Stepwise substitutions in a nanobody against a GNAT family N-acetyltransferase

The target was a bacterial GNAT family N-acetyltransferase.

Target sequence: METTIRQVKKEDVWEIRHKVMWADQPFDYIKLKDDDLGVHYGLFEGFTLISVISIFITNGECQFRKFATLQQEQGRGYGSKLLNYVIKEVQNNSVKKIWCNARKNKVSFYKKFGLIETNTSFIKDGKDYVIMEKYL

Starting nanobody, numbered sequentially rather than by an antibody scheme: EVQLVESGGGVVQPGGSLRLSCAASGSDFRGGVLAWYRQAPGKQRELVALIDSDGDTESADSVKGRFTISRVNAKDTVYLQMNSLRPEDTALYYCYMAVRRGLTTVEYWGQGTLVTVSS

Co-folded model of the target and the binder:
């Protein structure tokens, strides 16, 4: 089972966002208003798109958003492979900081990649979030 | 160098209309995300309306149904049609463009054009 990671079109990430997030998320989570400005990556097993992530870089700072892995494939390291790949990509492009709005129940996962919790937290759609960041 | 030049601001009575224009130079306008922001005295700058490169739009709730953003790529120009204007729409209106260059988003701002709605 060989995996590959590559940039994909915004339309490609919309499809997997719909499959993964539709049941658990408001309709507007399928698209982001500024997806045209995003760089979208997908992890494939063979020809099957398994995991996606979108990044937005401004002024040397990278936000990642809509990080999603097919439900039946979660817990098998696909997300970790994809996030590590993206971190390397942005480091190679002079990005100084990577950050996200992390669900509180995923903090331990992101810490494995060197992200740390900030003092900024909030509630959105009944779910607890904290901003996590890593300086590169 | 990219420049954004706004025009069309002015003084108008409540219920009136204005059309703002913003001309871009020196950039790939077709691939850009375009928007209008506004800042009233003593308030934070806020998004008014946005149009992406596919022509899909979004507007702030406070202006929905009254303001319409549009773009004409052949003229490198974005417009804001403002109808049914209210005193609370009084603000400095800024043109905004963002384009992706490599992995990075580059943002551009205009100088702003003043809209005053007064009776």
């Amino acid at each position: 089972m060989e995996t590959t990671i590559r940039q994909v079109k915004k339309e490609d990430v919309w499809e997997i966002r719909h499959k993964v997030m539709w049941a658990d998320q408001p309709f507007d989570y399928i698209k982001l208003k500024d997806d045209d400005l995003g760089v979208h990556y997908g992890l494939f097993e063979g020809f099957t798109l398994i995991s996606v992530i979108s990044i937005f870089i401004t002024n040397g700072e990278c936000q990642f958003r809509k990080f999603a892995t097919l439900q039946q494939e979660q817990g098998r390291g696909y997300g970790s492979k994809l996030l590590n790949y993206v971190i390397k990509e942005v480091q190679n492009n002079s990005v100084k900081k990577i950050w996200c709005n992390a669900r509180k129940n995923k903090v331990s996962f992101y810490k494995k990649f060197g992200l740390i919790e900030t003092n900024t937290s909030f509630i959105k759609d009944g779910k607890d979030y904290v901003i996590m960041e890593k300086y590169l | 160098e990219v420049q954004l030049v706004e025009s069309g601001g002015g003084v108008v009575q409540p219920g009136g209309s204005l059309r703002l224009s913003c001309a871009a130079s020196g950039s790939d306008f077709r691939g850009g995300v375009l928007a209008w922001y506004r800042q009233a005295p003593g308030k934070q700058r806020e998004l008014v309306a946005l149009i992406d490169s596919d022509g899909d739009t979004e507007s702030a709730d406070s202006v929905k149904g009254r303001f319409t953003i549009s773009r004409v790529n052949a003229k490198d120009t974005v417009y804001l049609q403002m109808n049914s204007l209210r005193p609370e729409d009084t603000a400095l209106y800024y043109c905004y463009m963002a384009v992706r260059r490599g992995l990075t988003t580059v943002e551009y701002w205009g100088q702003g054009t003043l809209v005053t709605v007064s009776s």

The structures described here were predicted, and every change in binding was computed from them rather than measured.

1. The first substitution was G32A, in the binder's CDR1, where the glycine had no consistent contact with the target. Predicted affinity showed no departure from the starting design, which remained the current lead. The alanine found no lasting partner either, so the added methyl group seemed to have nothing to engage.

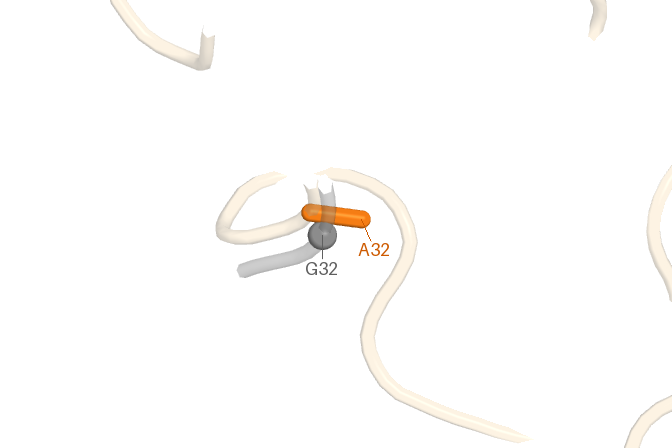
Close-up of G32A, with the old side chain in gray and the new one in orange; target residues, blue in these views, are too distant to be drawn here. The close-ups each come from a single predicted structure, whose polar contacts are dashed; the text counts only contacts that most of the models share.

2. L103F enlarged a CDR3 leucine that lay against target V39 and I57, both in strands, and the helical N93. With phenylalanine introduced, binding was predicted to stay about the same, and leucine was kept. The ring held on to target I57 and N93 but exchanged V39 for I55. Elsewhere, binder V33 picked up target D36 and binder R100 settled against target G38, while binder T105 lost its hydrogen bond to the backbone of target L37. The gains and losses may simply have cancelled.

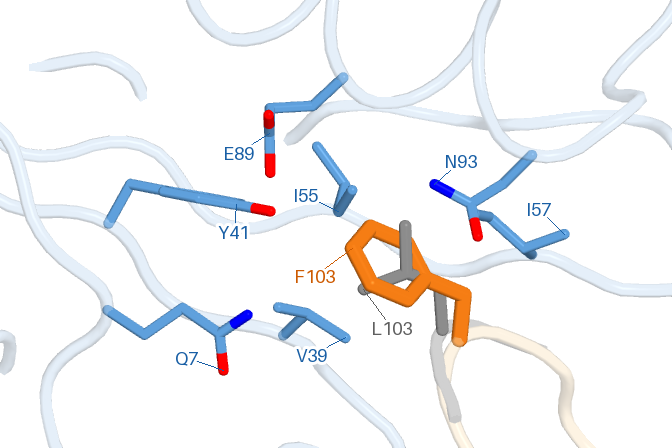
L103F among target residues including V39, I55, I57 and N93.

3. S53Y replaced a CDR2 serine that hydrogen-bonded to target D36 through both its backbone and its side chain. This variant was expected to bind less well than the current lead and was dropped. It could not be placed reliably on the target, so its contacts were unknown. Plausibly, a site that suited a short hydroxyl had no room for a phenol ring.

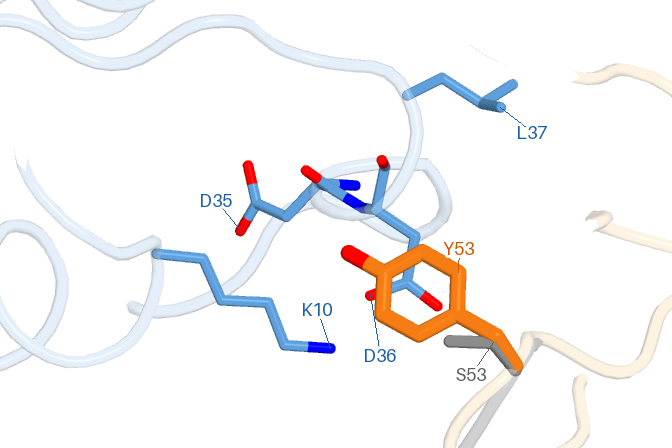
S53Y laid onto the earlier design's pose, with target K10, D35, D36 and L37.

4. E58D shortened a CDR2 glutamate that rested against target K33, a loop residue, and formed a salt bridge with it. Modelled affinity was essentially unchanged, and the current lead stood. The aspartate still touched the lysine but no longer made the salt bridge. That ion pair was apparently worth little, as is often the case where water competes for both charges.

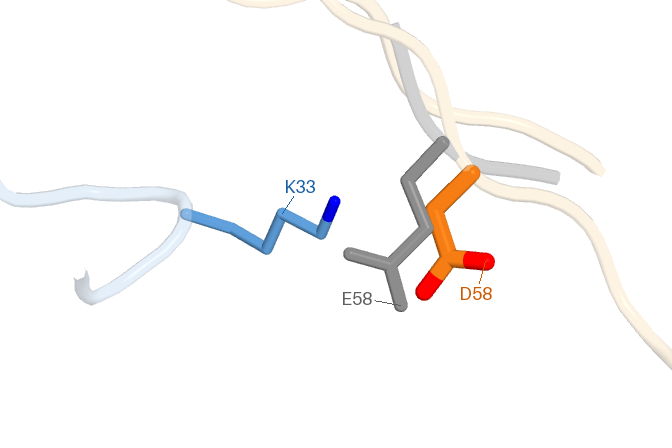
E58D beside target K33.

5. L103V returned to the binder leucine that contacted target V39, I57 and N93. With valine there, binding was predicted to weaken, so leucine stayed. No dependable binding geometry emerged for the variant. Since phenylalanine had been tolerated, the position probably needed a hydrophobic side chain with more reach than the short, beta-branched valine.

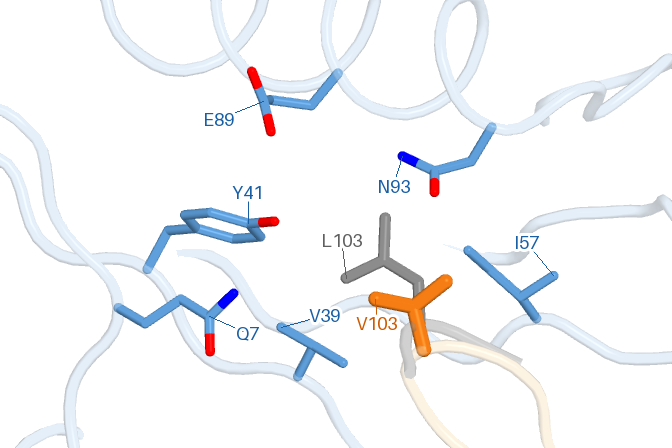
L103V with target residues including V39, Y41, I57 and N93.

6. D52N swapped acid for amide at a CDR2 aspartate that sat close to another negative charge, target D36. Binding of this variant was expected to increase, and it became the current lead. The asparagine hydrogen-bonded to the backbone of target K33, although binder T105 gave up its hydrogen bond to the backbone of target L37. The likely explanation was that a side chain of nearly the same shape removed a repulsion and supplied a donor that the carboxylate lacked.

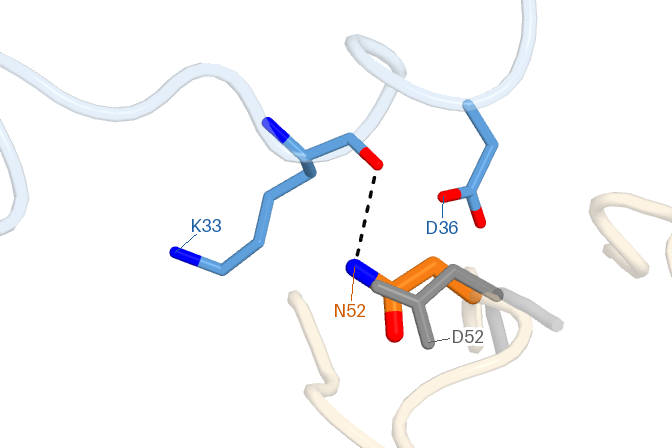
D52N with target K33 and D36.

7. E58S trimmed the binder glutamate that, in the new lead, only grazed target K33. Computed affinity stayed where it was, and the substitution was not retained. The serine lay against the lysine, binder E107 gained a contact with target T58, and binder D56 lost a salt bridge to target K31. Together with E58D, this suggested that neither length nor charge mattered much at binder position 58.

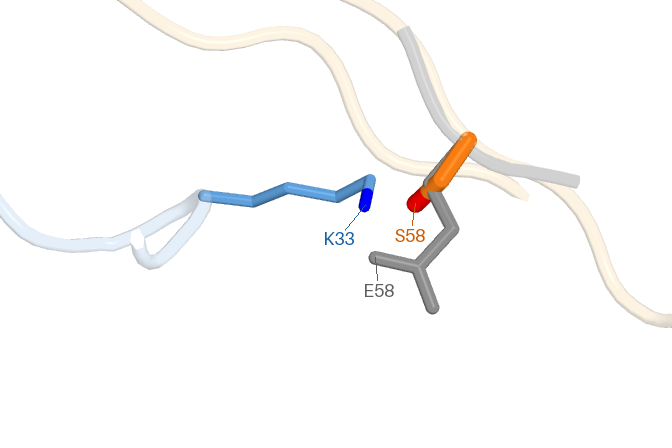
E58S beside target K33.

8. T57V exchanged a hydroxyl for a methyl on a CDR2 threonine in marginal contact with target K33. With valine in place, predicted binding stayed about the same, and so did the current lead. The valine was just as peripheral, presumably too far out for its polarity to count.

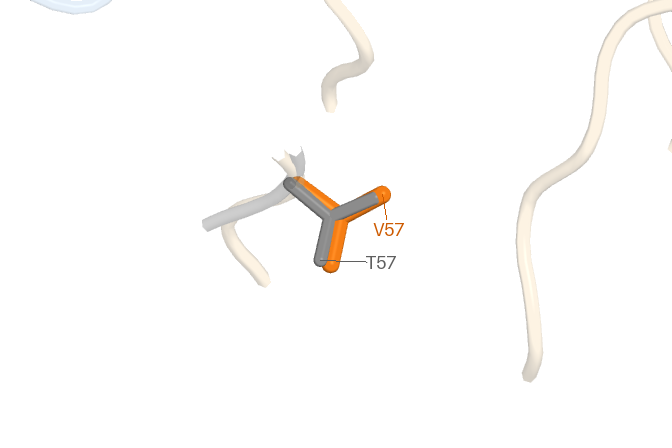
T57V, with no target residue near enough to be drawn.

9. V99F put an aromatic ring in place of a CDR3 valine that scarcely reached target L37. The variant was expected to bind on a level with the current lead and was set aside. Despite its size, the phenylalanine made no more of the contact, which suggested that the extra bulk was not directed at the target.

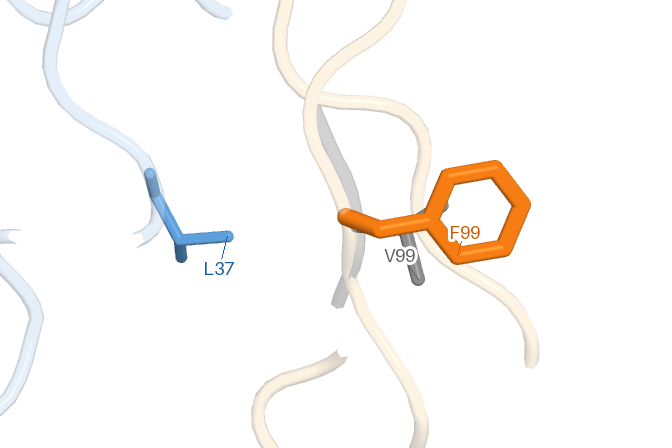
V99F near target L37.

10. G102P changed a CDR3 glycine that only brushed target V39. Predicted affinity declined steeply from the current lead, and glycine was kept. The variant had no trustworthy placement, so contacts could not explain the loss. Proline restricts backbone angles and removes an amide hydrogen, and it may have distorted the loop that presented binder R100, L103 and T105.

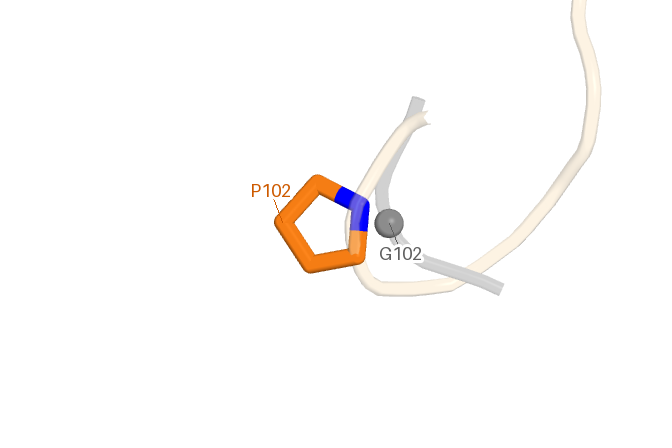
G102P, with no target residue close enough to appear.

11. L50Q put a polar side chain in place of a CDR2 leucine on the fringe of target K33. With glutamine introduced, binding was predicted to hold roughly steady, and leucine remained. The glutamine skimmed target K33 and D34, while binder N52 lost its hydrogen bond to the target backbone and binder D56 its salt bridge to target K31. That these losses cost so little hinted that D52N had helped mainly by removing a charge.

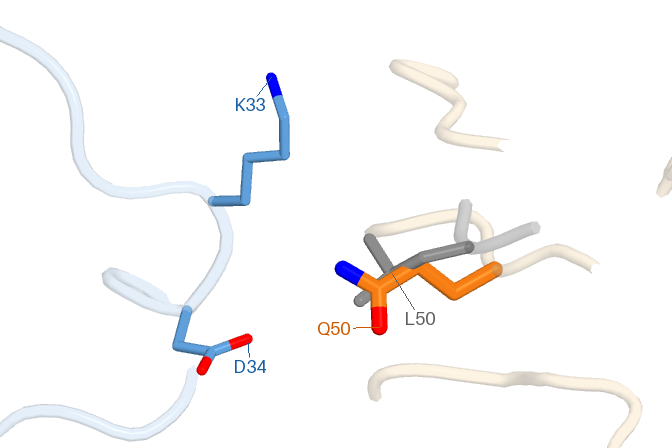
L50Q with target K33 and D34.

12. T105I altered a CDR3 threonine that leaned on target L37 and shared a main-chain hydrogen bond with target I57. Binding was expected to rise relative to the current lead, and the substitution was carried forward with D52N. The isoleucine preserved both interactions and added packing against target F56 and I57. Those two strand residues and the helical L37 offered a nonpolar patch, which the larger, hydrophobic side chain probably covered better than threonine could.

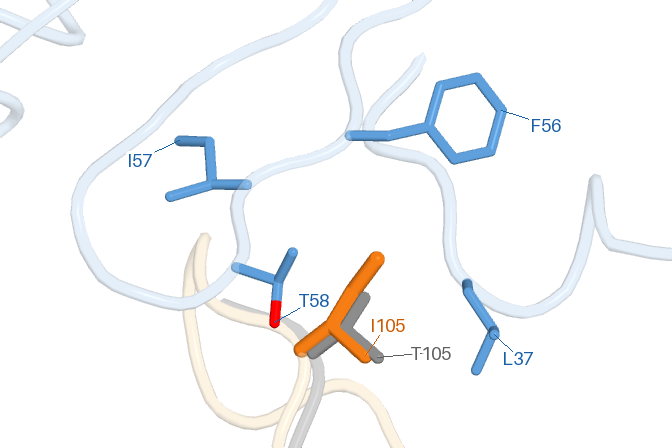
T105I with target L37, F56, I57 and T58.

13. T104V changed the neighbouring CDR3 threonine, which made only glancing contact with target I57. Modelled affinity did not depart from the current lead, and threonine stayed. The valine did pack against that isoleucine, but binder L103 lost its own contact with it. One hydrophobic contact seemed merely to have replaced another.

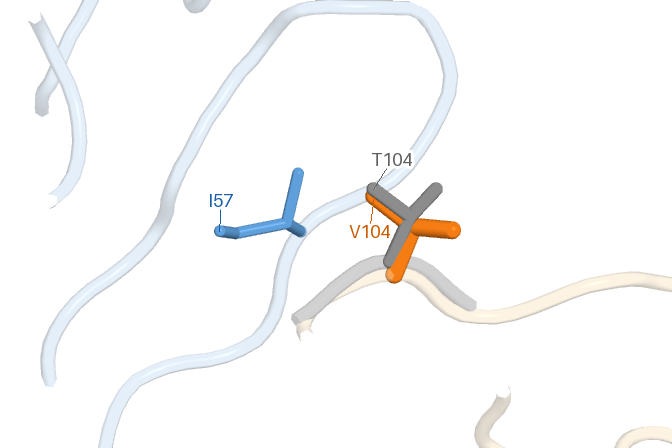
T104V beside target I57.

14. T57Q tried a longer polar side chain at the binder threonine that still hardly met target K33. With glutamine there, binding was predicted to be much the same, and the current lead was unchanged. The added length produced no firmer contact. As with valine earlier, the position appeared to have little bearing on the interface.

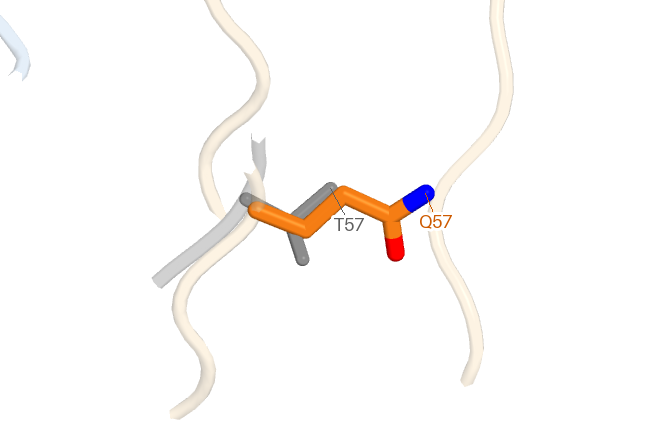
T57Q, with no target residue within drawing distance.

15. V33Y enlarged a CDR1 valine that by this step sat against target D36 and L37. The variant was expected to bind more strongly than the current lead and took its place. The tyrosine kept target L37, gave up D36 and reached the loop residues K33 and D34, while binder L50 now also packed against the target lysine. The ring probably helped by spanning helix and loop, with a hydroxyl suited to that charged surface.

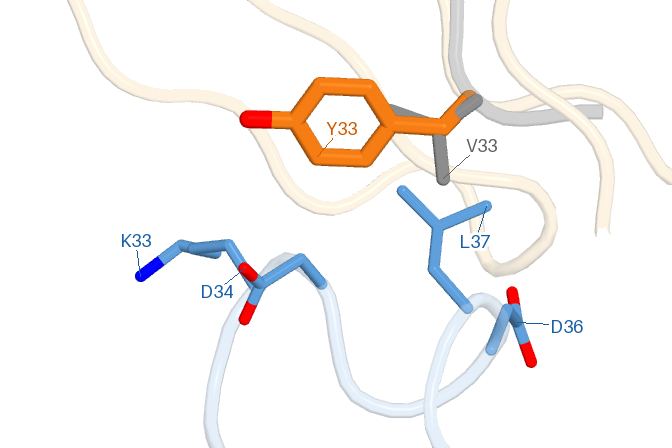
Binder V33Y with target K33, D34, D36 and L37.

16. L50G removed the binder side chain that had just come to rest on target K33. Computed affinity declined from the current lead, so leucine was retained. The glycine made no persistent contact, and binder Y33 lost target K33 and D34, although binder E58 gained a contact with the lysine. Leucine may have buttressed the tyrosine as well as touching the target. Glutamine had been tolerated, albeit before the tyrosine arrived, so bulk may have mattered more here than strict hydrophobicity.

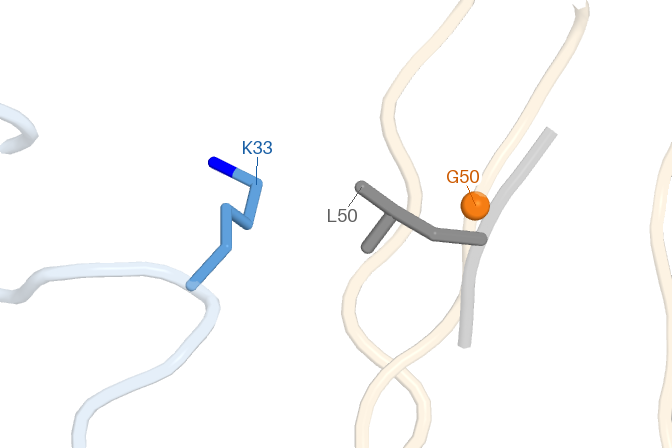
L50G near target K33.

17. I105G stripped away the binder isoleucine that contacted target L37, F56 and I57. With glycine introduced, binding was predicted to weaken, and isoleucine was kept. The main-chain hydrogen bond to target I57 survived, but the position's packing vanished, and a new contact between binder T104 and target I57 did not make up for it. This supported the inference that the isoleucine's advantage lay in covering the nonpolar patch.

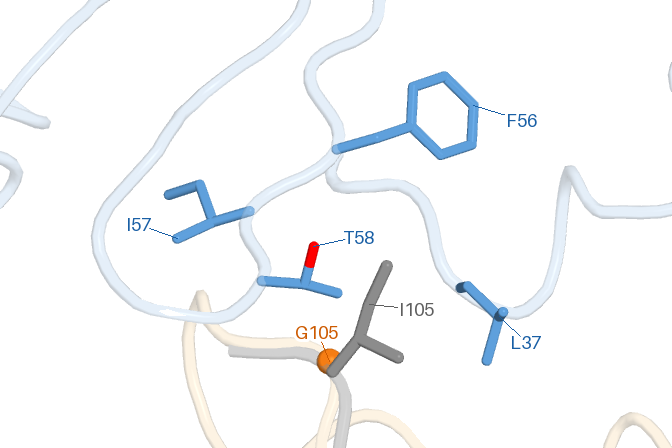
I105G with target L37, F56, I57 and T58.

The best design overall was V33Y+D52N+T105I. It was predicted to bind far better than the starting nanobody, and its interface was modelled with confidence.

Final sequence: EVQLVESGGGVVQPGGSLRLSCAASGSDFRGGYLAWYRQAPGKQRELVALINSDGDTESADSVKGRFTISRVNAKDTVYLQMNSLRPEDTALYYCYMAVRRGLTIVEYWGQGTLVTVSS

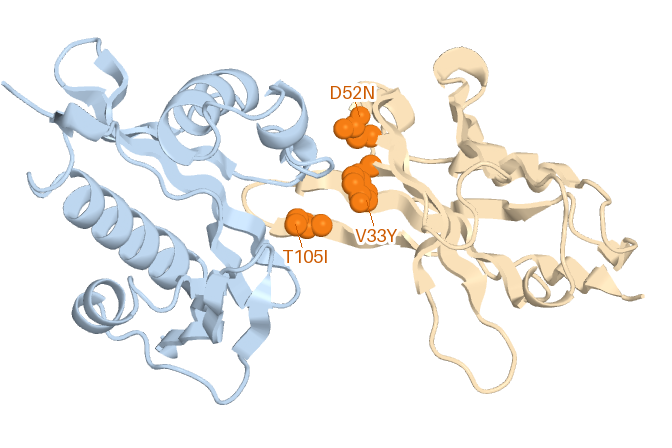
The whole final complex, with the target in pale blue, the binder in pale orange and the side chains of V33Y+D52N+T105I as orange spheres.

Against the target's nonpolar surface, the predictions favored CDR3 side chains that were hydrophobic and long enough to reach it. Binder position 105 did best as isoleucine, covering target L37, F56 and I57 while its backbone paired with the strand. Position 103 accepted leucine or phenylalanine. Binder A98 and R100, which were never varied, completed the contact with the target stretch from L37 to V39.

Around the charged target segment from K31 to D36, they favored a tyrosine at binder position 33, a substantial side chain such as leucine at 50, a neutral amide at 52 and a small hydrogen-bonding serine at 53. Binder D54 and D56 formed salt bridges with target K10 and K31, respectively, although neither was substituted and the latter bridge could be lost without an evident predicted cost.

The predictions argued against an acid at binder position 52 next to target D36, a bulky ring at 53, a short valine at 103, glycine at 50 or 105 and, above all, proline at 102. The substitutions tried at binder positions 32, 57, 58, 99 and 104 made little difference to predicted binding.